Side-chain swaps in a nanobody against a DUF2642 protein

Our target was a DUF2642 domain-containing protein, or possibly just one domain of it. The site was a patch of beta strands and their adjoining loops.

Here is the target sequence: MYQQHPSQVSPAQINPSQVQTVSLVDPYVVEALRRLIGCYVCFETTRGRIVGTIIDVKPDHVLLQTHKHQVCVRIAEIVWTMPL

And the starting nanobody: EVQLVESGGGLVQPGGSLRLSCAASGRALSDYWNAWYRQAPGKGRELVAGINVAGSTYYADSVKGRFTISRDNAKNTLYLQMNSLRPEDTAVYYCVAQYLPGEDYPPTPRSGQQYWGQGTLVTVSS

Backbone model:
Amino acid sequence: MYQQHPSQVSPAQINPSQVQTVSLVDPYVVEALRRLIGCYVCFETTRGRIVGTIIDVKPDHVLLQTHKHQVCVRIAEIVWTMPL
Amino acid sequence: EVQLVESGGGLVQPGGSLRLSCAASGRALSDYWNAWYRQAPGKGRELVAGINVAGSTYYADSVKGRFTISRDNAKNTLYLQMNSLRPEDTAVYYCVAQYLPGEDYPPTPRSGQQYWGQGTLVTVSS
């Protein structure tokens, strides 16, 4: 996760030597998910639904415990969360 | 249903070790996701470690390298080996079994049910 603030630059104006990496972090979504640690949930993702127990929340992903797997679910791919 | 009874808590000095046990009856622990949670005075419950039906483990960052979760299927018992204990590890420790259906199955009324032990107190103090 990178903490630099990017400048406002269109792609046509980018000087390759000035490119900086940024990370999207939504602290409201992360905090909401952290409050659900230990809860059995359904995530609607952009690629389908997944169900399990939230065991950890990092700024960019949720660690979801399913029957046999610990699944890393990217927060950016979560459309909605339903506690079950 | 599964019944869980924890034991092994007590008073220990910083840097010491304890081994917690969780004896299960009614159903096999190996059919569940098993976990240890802890709750310090005045704080919420915190997931410490887990082990799933396939034997894969999870540890909270605060305990990685110091705690080891294990399951003895023949004895139907879950363990937590706690080494290099610190005062901040002081808490009531709970054994939990949670039914998590396979990824190919839709949720049922049993899905996600949690069974909790009564807890065992660990105090780390000089």

Every structure and binding effect I describe was computed, and however believable, none was measured.

In the starting model, the binder's W33, L47 and Y58 gathered around target I55, while its W33, N52 and L100 met target Q65. CDR2 reached the target loop carrying H67 and K68, and CDR3 stretched across target Y40, V51 and T53. Each candidate was built on and compared with the best design so far, which I call the parent.

1. The first candidate, N52->Y/Q98->S, was predicted to impair binding severely. In the parent, N52 of CDR2 rested against target Q65, and Q98 of CDR3 hydrogen-bonded to target T53. The candidate could not be placed reliably on the target. Tyrosine may have been too bulky, or serine too short to reach, but the two effects could not be separated.

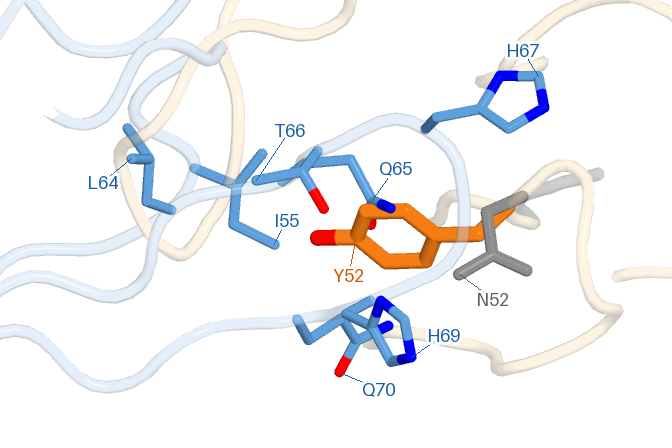
N52->Y laid onto the parent's pose near target I55, L64, Q65, T66, H67, H69 and Q70, with the old side chain gray, the new one orange and target residues blue. Only one of the repeated predictions is pictured each time, with dashes for its possible hydrogen bonds; the text follows the consensus of the predictions, so the two can differ.

2. With V53->Y/Q98->N, the nanobody was far less likely to bind, by the model. V53 in CDR2 had leaned on target H67 and K68, and no trustworthy complex emerged after the swaps. A large ring might crowd that loop. Asparagine kept the amide of Q98 but, being one carbon shorter, might fall short of target T53.

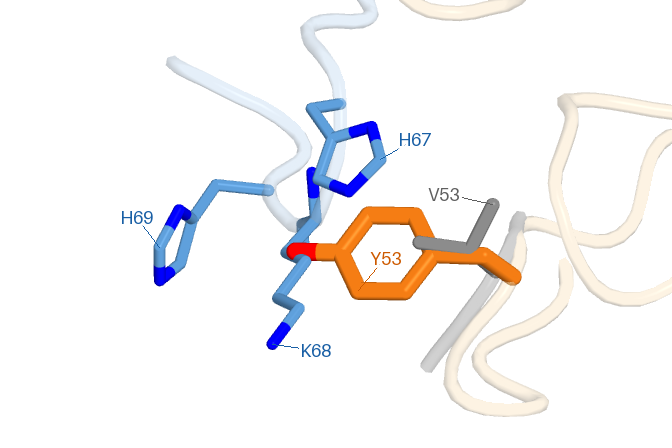
V53->Y laid onto the parent's pose, beside target H67, K68 and H69.

3. W33->F/S56->G was predicted to improve binding greatly. In CDR1, phenylalanine met target I55 and Q65 just as tryptophan had, while position 56 in CDR2 still only grazed target Q70. Elsewhere, the binder's Q98 gained a hydrogen bond to the backbone of target G38, and its P101 settled against target Y40. Perhaps a smaller ring or a more flexible CDR2 let the nanobody seat better, though neither swap was tested alone. This candidate became the parent.

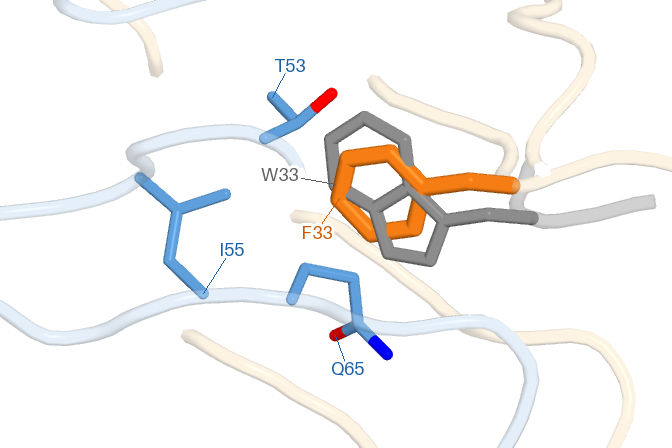
W33->F with target T53, I55 and Q65.

4. Next came F33->L/G112->Q, predicted to be strongly deleterious. F33 had covered target I55 and Q65, and G112 in CDR3 had just brushed target Y40. The model found no dependable arrangement for the candidate. Losing the flat aromatic face could have mattered, as could adding a side chain where glycine had none.

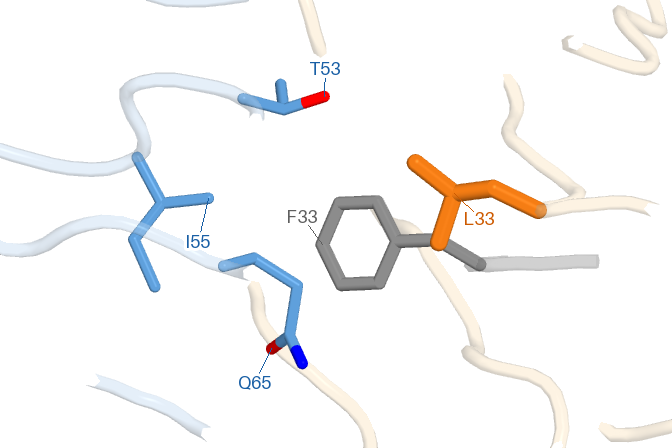
F33->L beside target T53, I55 and Q65.

5. G112->L, on its own, made binding far less likely, by the model, and left the nanobody's placement uncertain. Glycine's faint contact with target Y40 hardly explained so large an effect. My inference is that CDR3 needed either the empty space or a backbone shape that glycine adopts more easily than other residues.

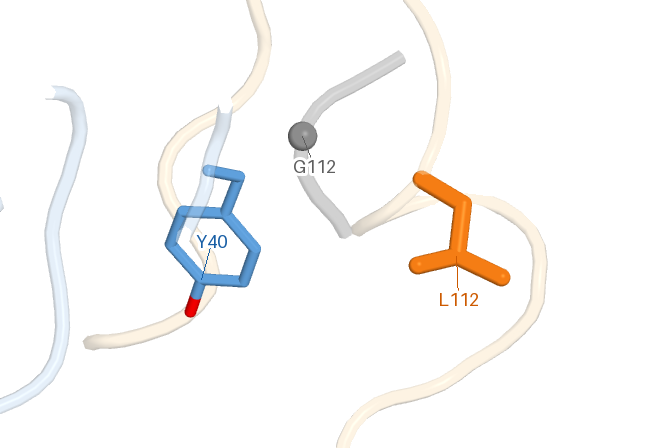
G112->L laid onto the parent's pose, near target Y40.

6. The single swap F33->M was predicted to impair binding badly. Phenylalanine had lain against target I55 and Q65, whereas methionine gave no credible complex. Both are hydrophobic, so greasiness alone seemed insufficient. A rigid ring probably covered this strand surface better than a flexible chain could.

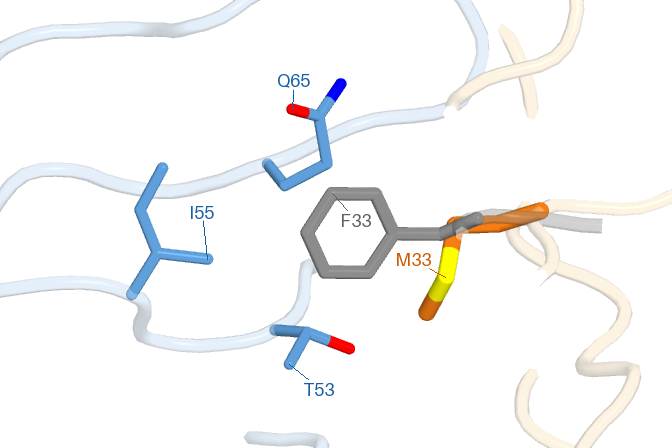
F33->M with target T53, I55 and Q65.

7. For G102->D/G112->N, the prediction was strongly deleterious. These two CDR3 glycines had made only glancing contact, G102 with target H67 and G112 with target Y40, and the candidate had no reliable binding geometry. Either new side chain might have restricted the shapes open to the loop.

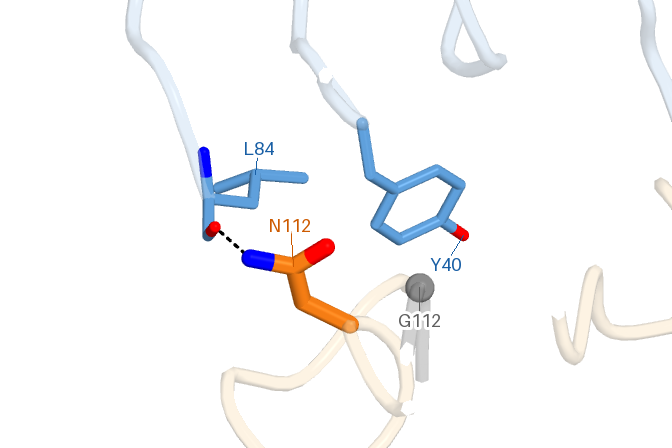
G112->N near target Y40 and L84.

8. A54->W/Y58->L left the nanobody much less likely to bind, by the model. In CDR2, A54 had touched target K68, while Y58 had spread over target I55, D56 and L63 and hydrogen-bonded to that aspartate. The new contacts were too uncertain to read. Leucine offered neither ring nor hydroxyl, and tryptophan added considerable bulk, so either could have been responsible.

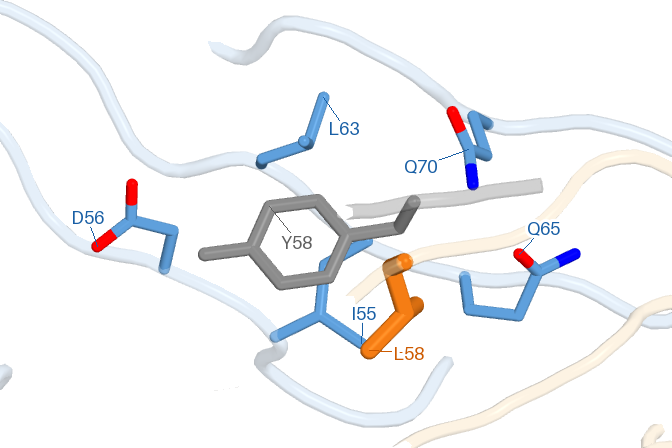
Y58->L among target I55, D56, L63, Q65 and Q70.

9. A54->K/Q98->R was predicted to impair binding heavily. A54 had sat against target K68, and Q98 had hydrogen-bonded to target T53 and the backbone of target G38. With no convincing complex to inspect, I can only suggest that lysine repelled the target's lysine, or that arginine was too long for glutamine's polar niche.

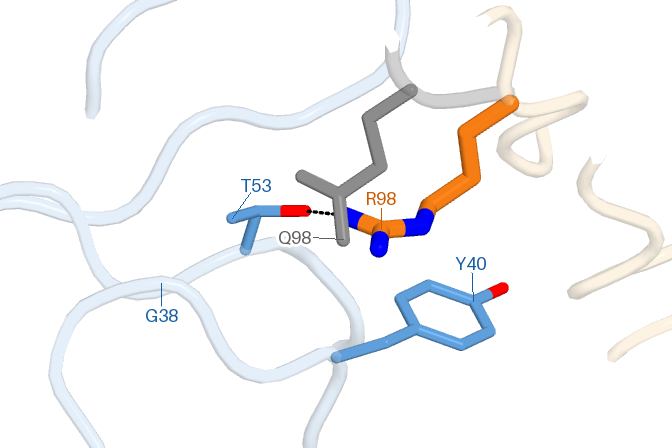
Q98->R with target G38, Y40 and T53.

10. Y58->V alone was predicted to be highly deleterious, and the model could not settle the nanobody on the target. A short, branched valine presumably could not span target I55, D56 and L63, and it had no hydroxyl to offer the aspartate. This pointed to the tyrosine's importance, without separating its ring from its hydrogen bond.

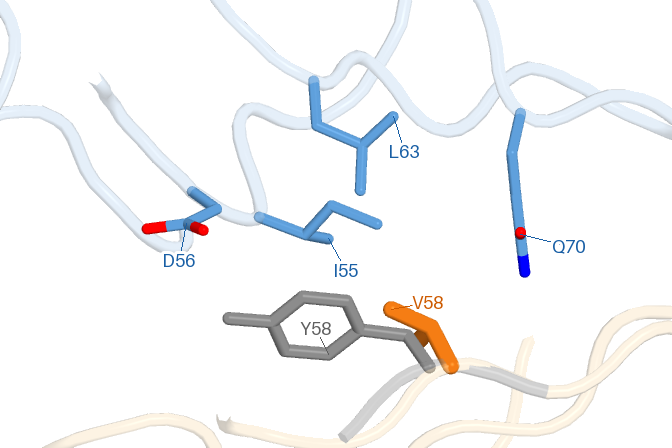
Y58->V beside target I55, D56, L63 and Q70.

11. The candidate carrying L100->V/G112->R was far less likely to bind, by the model. L100 in CDR3 had nestled against target Y40, T53 and Q65, with its backbone hydrogen-bonded to target H67. No secure placement survived. Valine may have lacked the reach, but losing G112, next to target Y40, could have been enough by itself.

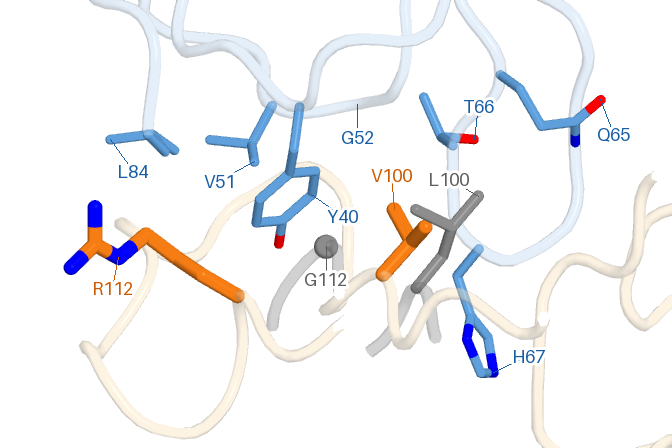
L100->V/G112->R with target Y40, V51, G52, Q65, T66, H67 and L84.

12. G56->Y/G102->Y was predicted to impair binding. Where the glycines had grazed target Q70 and H67 respectively, Y56 skimmed target K68 and Q70, and Y102 lay against the histidine. The binder's N52 gained a hydrogen bond to the backbone of target K68, but its L100 lost contact with target T53. New contacts at the rim may not have repaid a poorer fit in the middle.

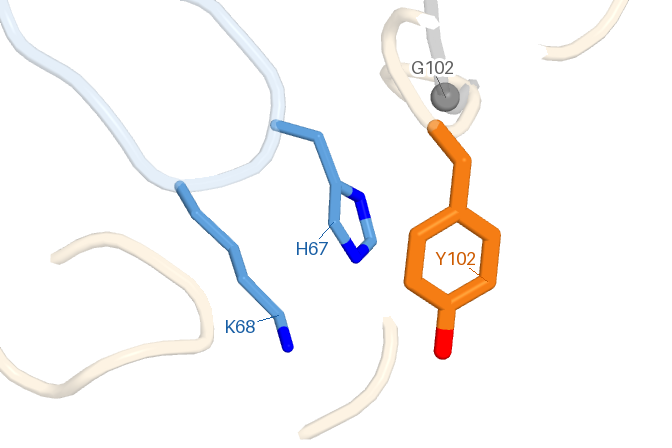
G102->Y beside target H67 and K68.

13. G112->N, now by itself, was predicted to be severely deleterious. The parent's light contact with target Y40 gave way to an unreliable complex. This swap was therefore sufficient to account for candidate 7, leaving the effect of G102->D unknown. Polar asparagine had fared like hydrophobic leucine, which suggested a need for glycine itself.

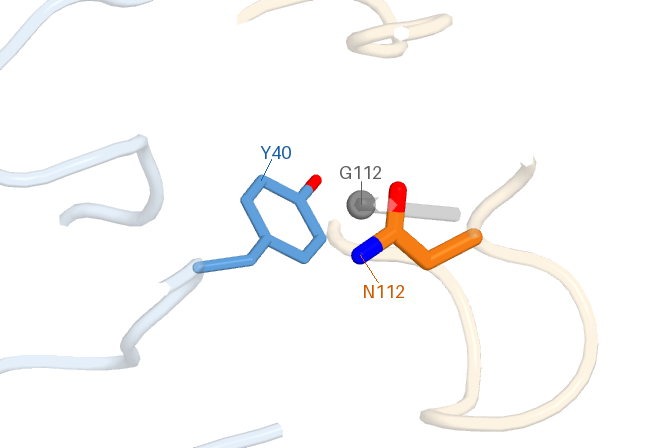
G112->N next to target Y40.

14. With A54->E/Q114->K, the nanobody was more likely to bind, by the model. Glutamate kept alanine's contact with target K68 and added a salt bridge to it. In CDR3, lysine preserved glutamine's hydrogen bond to the backbone of target G38. Charge pairing was an attractive explanation, consistent with candidate 9, although neither swap was isolated. Both went forward in the new parent.

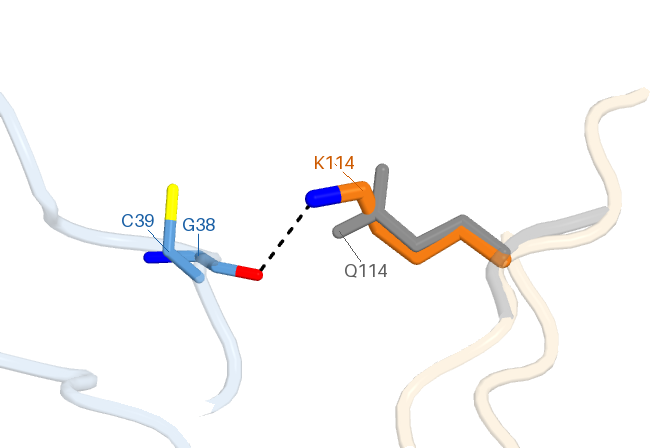
Q114->K with target G38 and C39.

15. G102->S was predicted to be beneficial. Serine, like glycine, only brushed target H67, and the binder's P101 eased away from target Y40. The contacts did not explain the gain, though a small side chain might have steadied CDR3. This candidate took over as the parent.

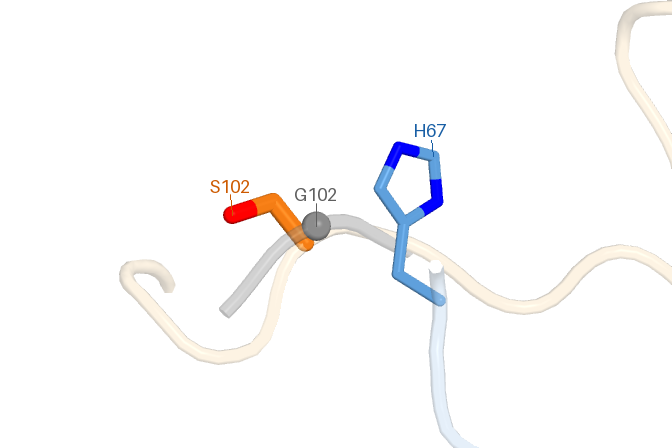
G102->S beside target H67.

16. F33->L/E103->H was predicted to impair binding sharply. Leucine kept target Q65 but traded target I55 for T53. E103 in CDR3 had lain against target T66, hydrogen-bonding to it and to the backbone of target H67, whereas histidine held no lasting contact. The binder's L100 also lost target T53. New contacts from binder N52, D104 and Y105 to target Q65, V51 and R49, respectively, apparently did not compensate.

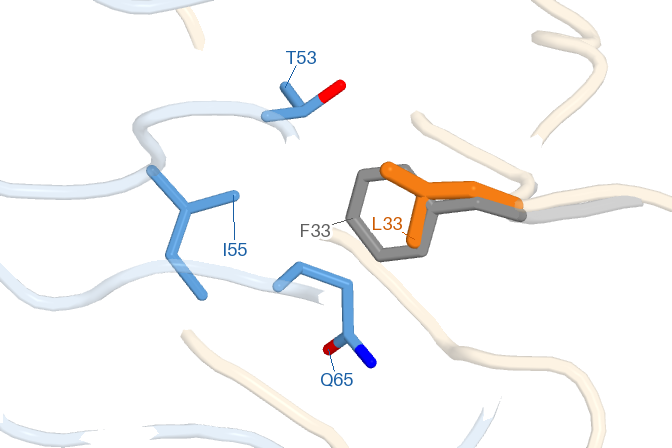
F33->L among target T53, I55 and Q65.

17. F33->W/E103->D made the nanobody much less likely to bind, by the model. Tryptophan still met target I55 and Q65, but aspartate lost glutamate's hydrogen bonds to target T66 and H67. Among other shifts, binder L47 left target I37 and binder N52 left target Q65. The charge at binder position 103 was unchanged, so reach may have mattered, though the larger ring could have shared the blame.

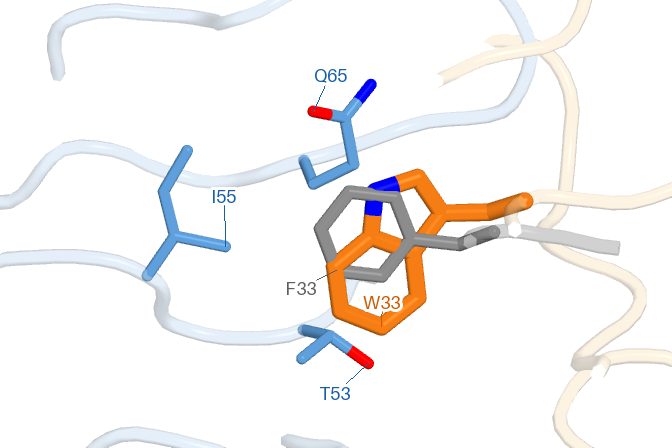
F33->W with target T53, I55 and Q65.

18. The pair P101->F/S111->M was predicted to be strongly deleterious. Proline had lightly touched target Y40 and H67, and phenylalanine grazed only the latter. Methionine, like serine, rested on target Y40. Farther off, binder E54 lost its salt bridge, binder L100 traded target T53 for T66, and binder K114 fitted less closely against target G38. Added bulk or the loss of proline's rigidity may have reshaped CDR3.

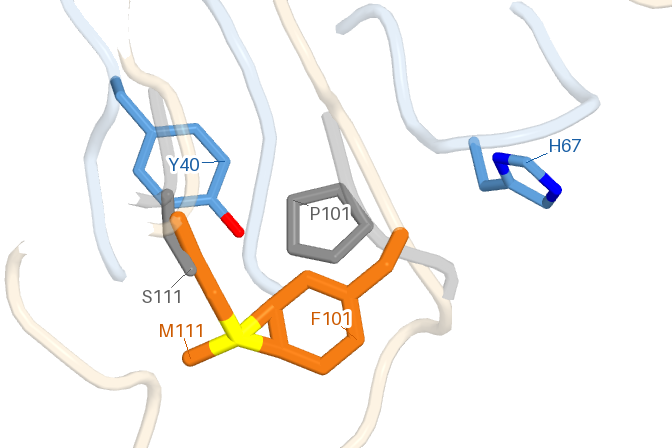
P101->F/S111->M near target Y40 and H67.

19. T57->Y was predicted to impair binding. This CDR2 position hydrogen-bonded to target Q70 through its backbone both before and after, so the ring added no contact of its own. Binder L100 gained a contact with target T66, but nothing in these contacts explained the decline.

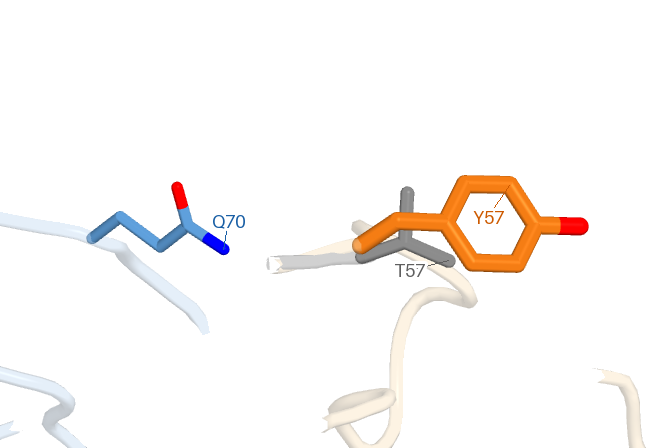
T57->Y beside target Q70.

The best design overall was candidate 15, carrying W33->F/A54->E/S56->G/G102->S/Q114->K. By the model, it was far more likely to bind than the start.

Here is its sequence: EVQLVESGGGLVQPGGSLRLSCAASGRALSDYFNAWYRQAPGKGRELVAGINVEGGTYYADSVKGRFTISRDNAKNTLYLQMNSLRPEDTAVYYCVAQYLPSEDYPPTPRSGQKYWGQGTLVTVSS

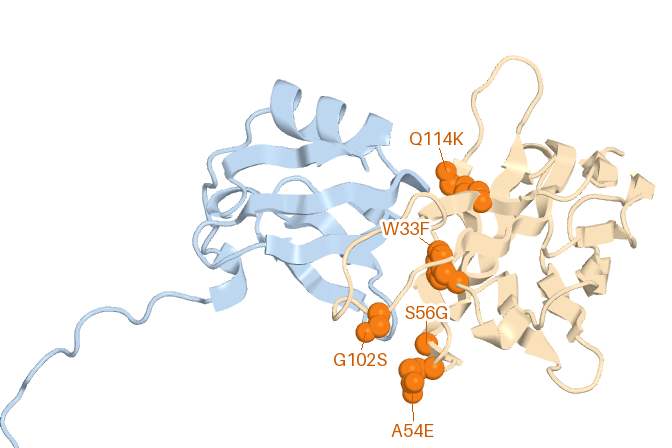
The whole final complex, with the target pale blue, the binder pale orange and the side chains that differ from the start as orange spheres.

So what did this target want from a binder? On the strands, the predictions favored aromatic rings: phenylalanine at binder position 33 over target I55 and Q65, and tyrosine at 58 over target I55, D56 and L63. Beside them, the favored design kept a hydrophobic L100 against target Y40, T53 and Q65, and the amide of Q98 bonded to target T53.

Around that center, the predictions favored polar partners with enough reach: binder E54 for target K68, binder E103 for target T66 and H67, and binder K114 for the backbone of target G38. Evidence for these three, and for binder positions 98 and 100, came only from paired swaps. Binder D61 formed a salt bridge with target K58 but was never varied.

Finally, the predictions favored small residues at the binder's edges: glycine at 56, threonine at 57, serine at 102 and, most clearly, glycine at 112. They argued against replacing the aromatic rings with aliphatic chains, shortening the hydrogen-bonding side chains, or adding bulk just because a position made little contact.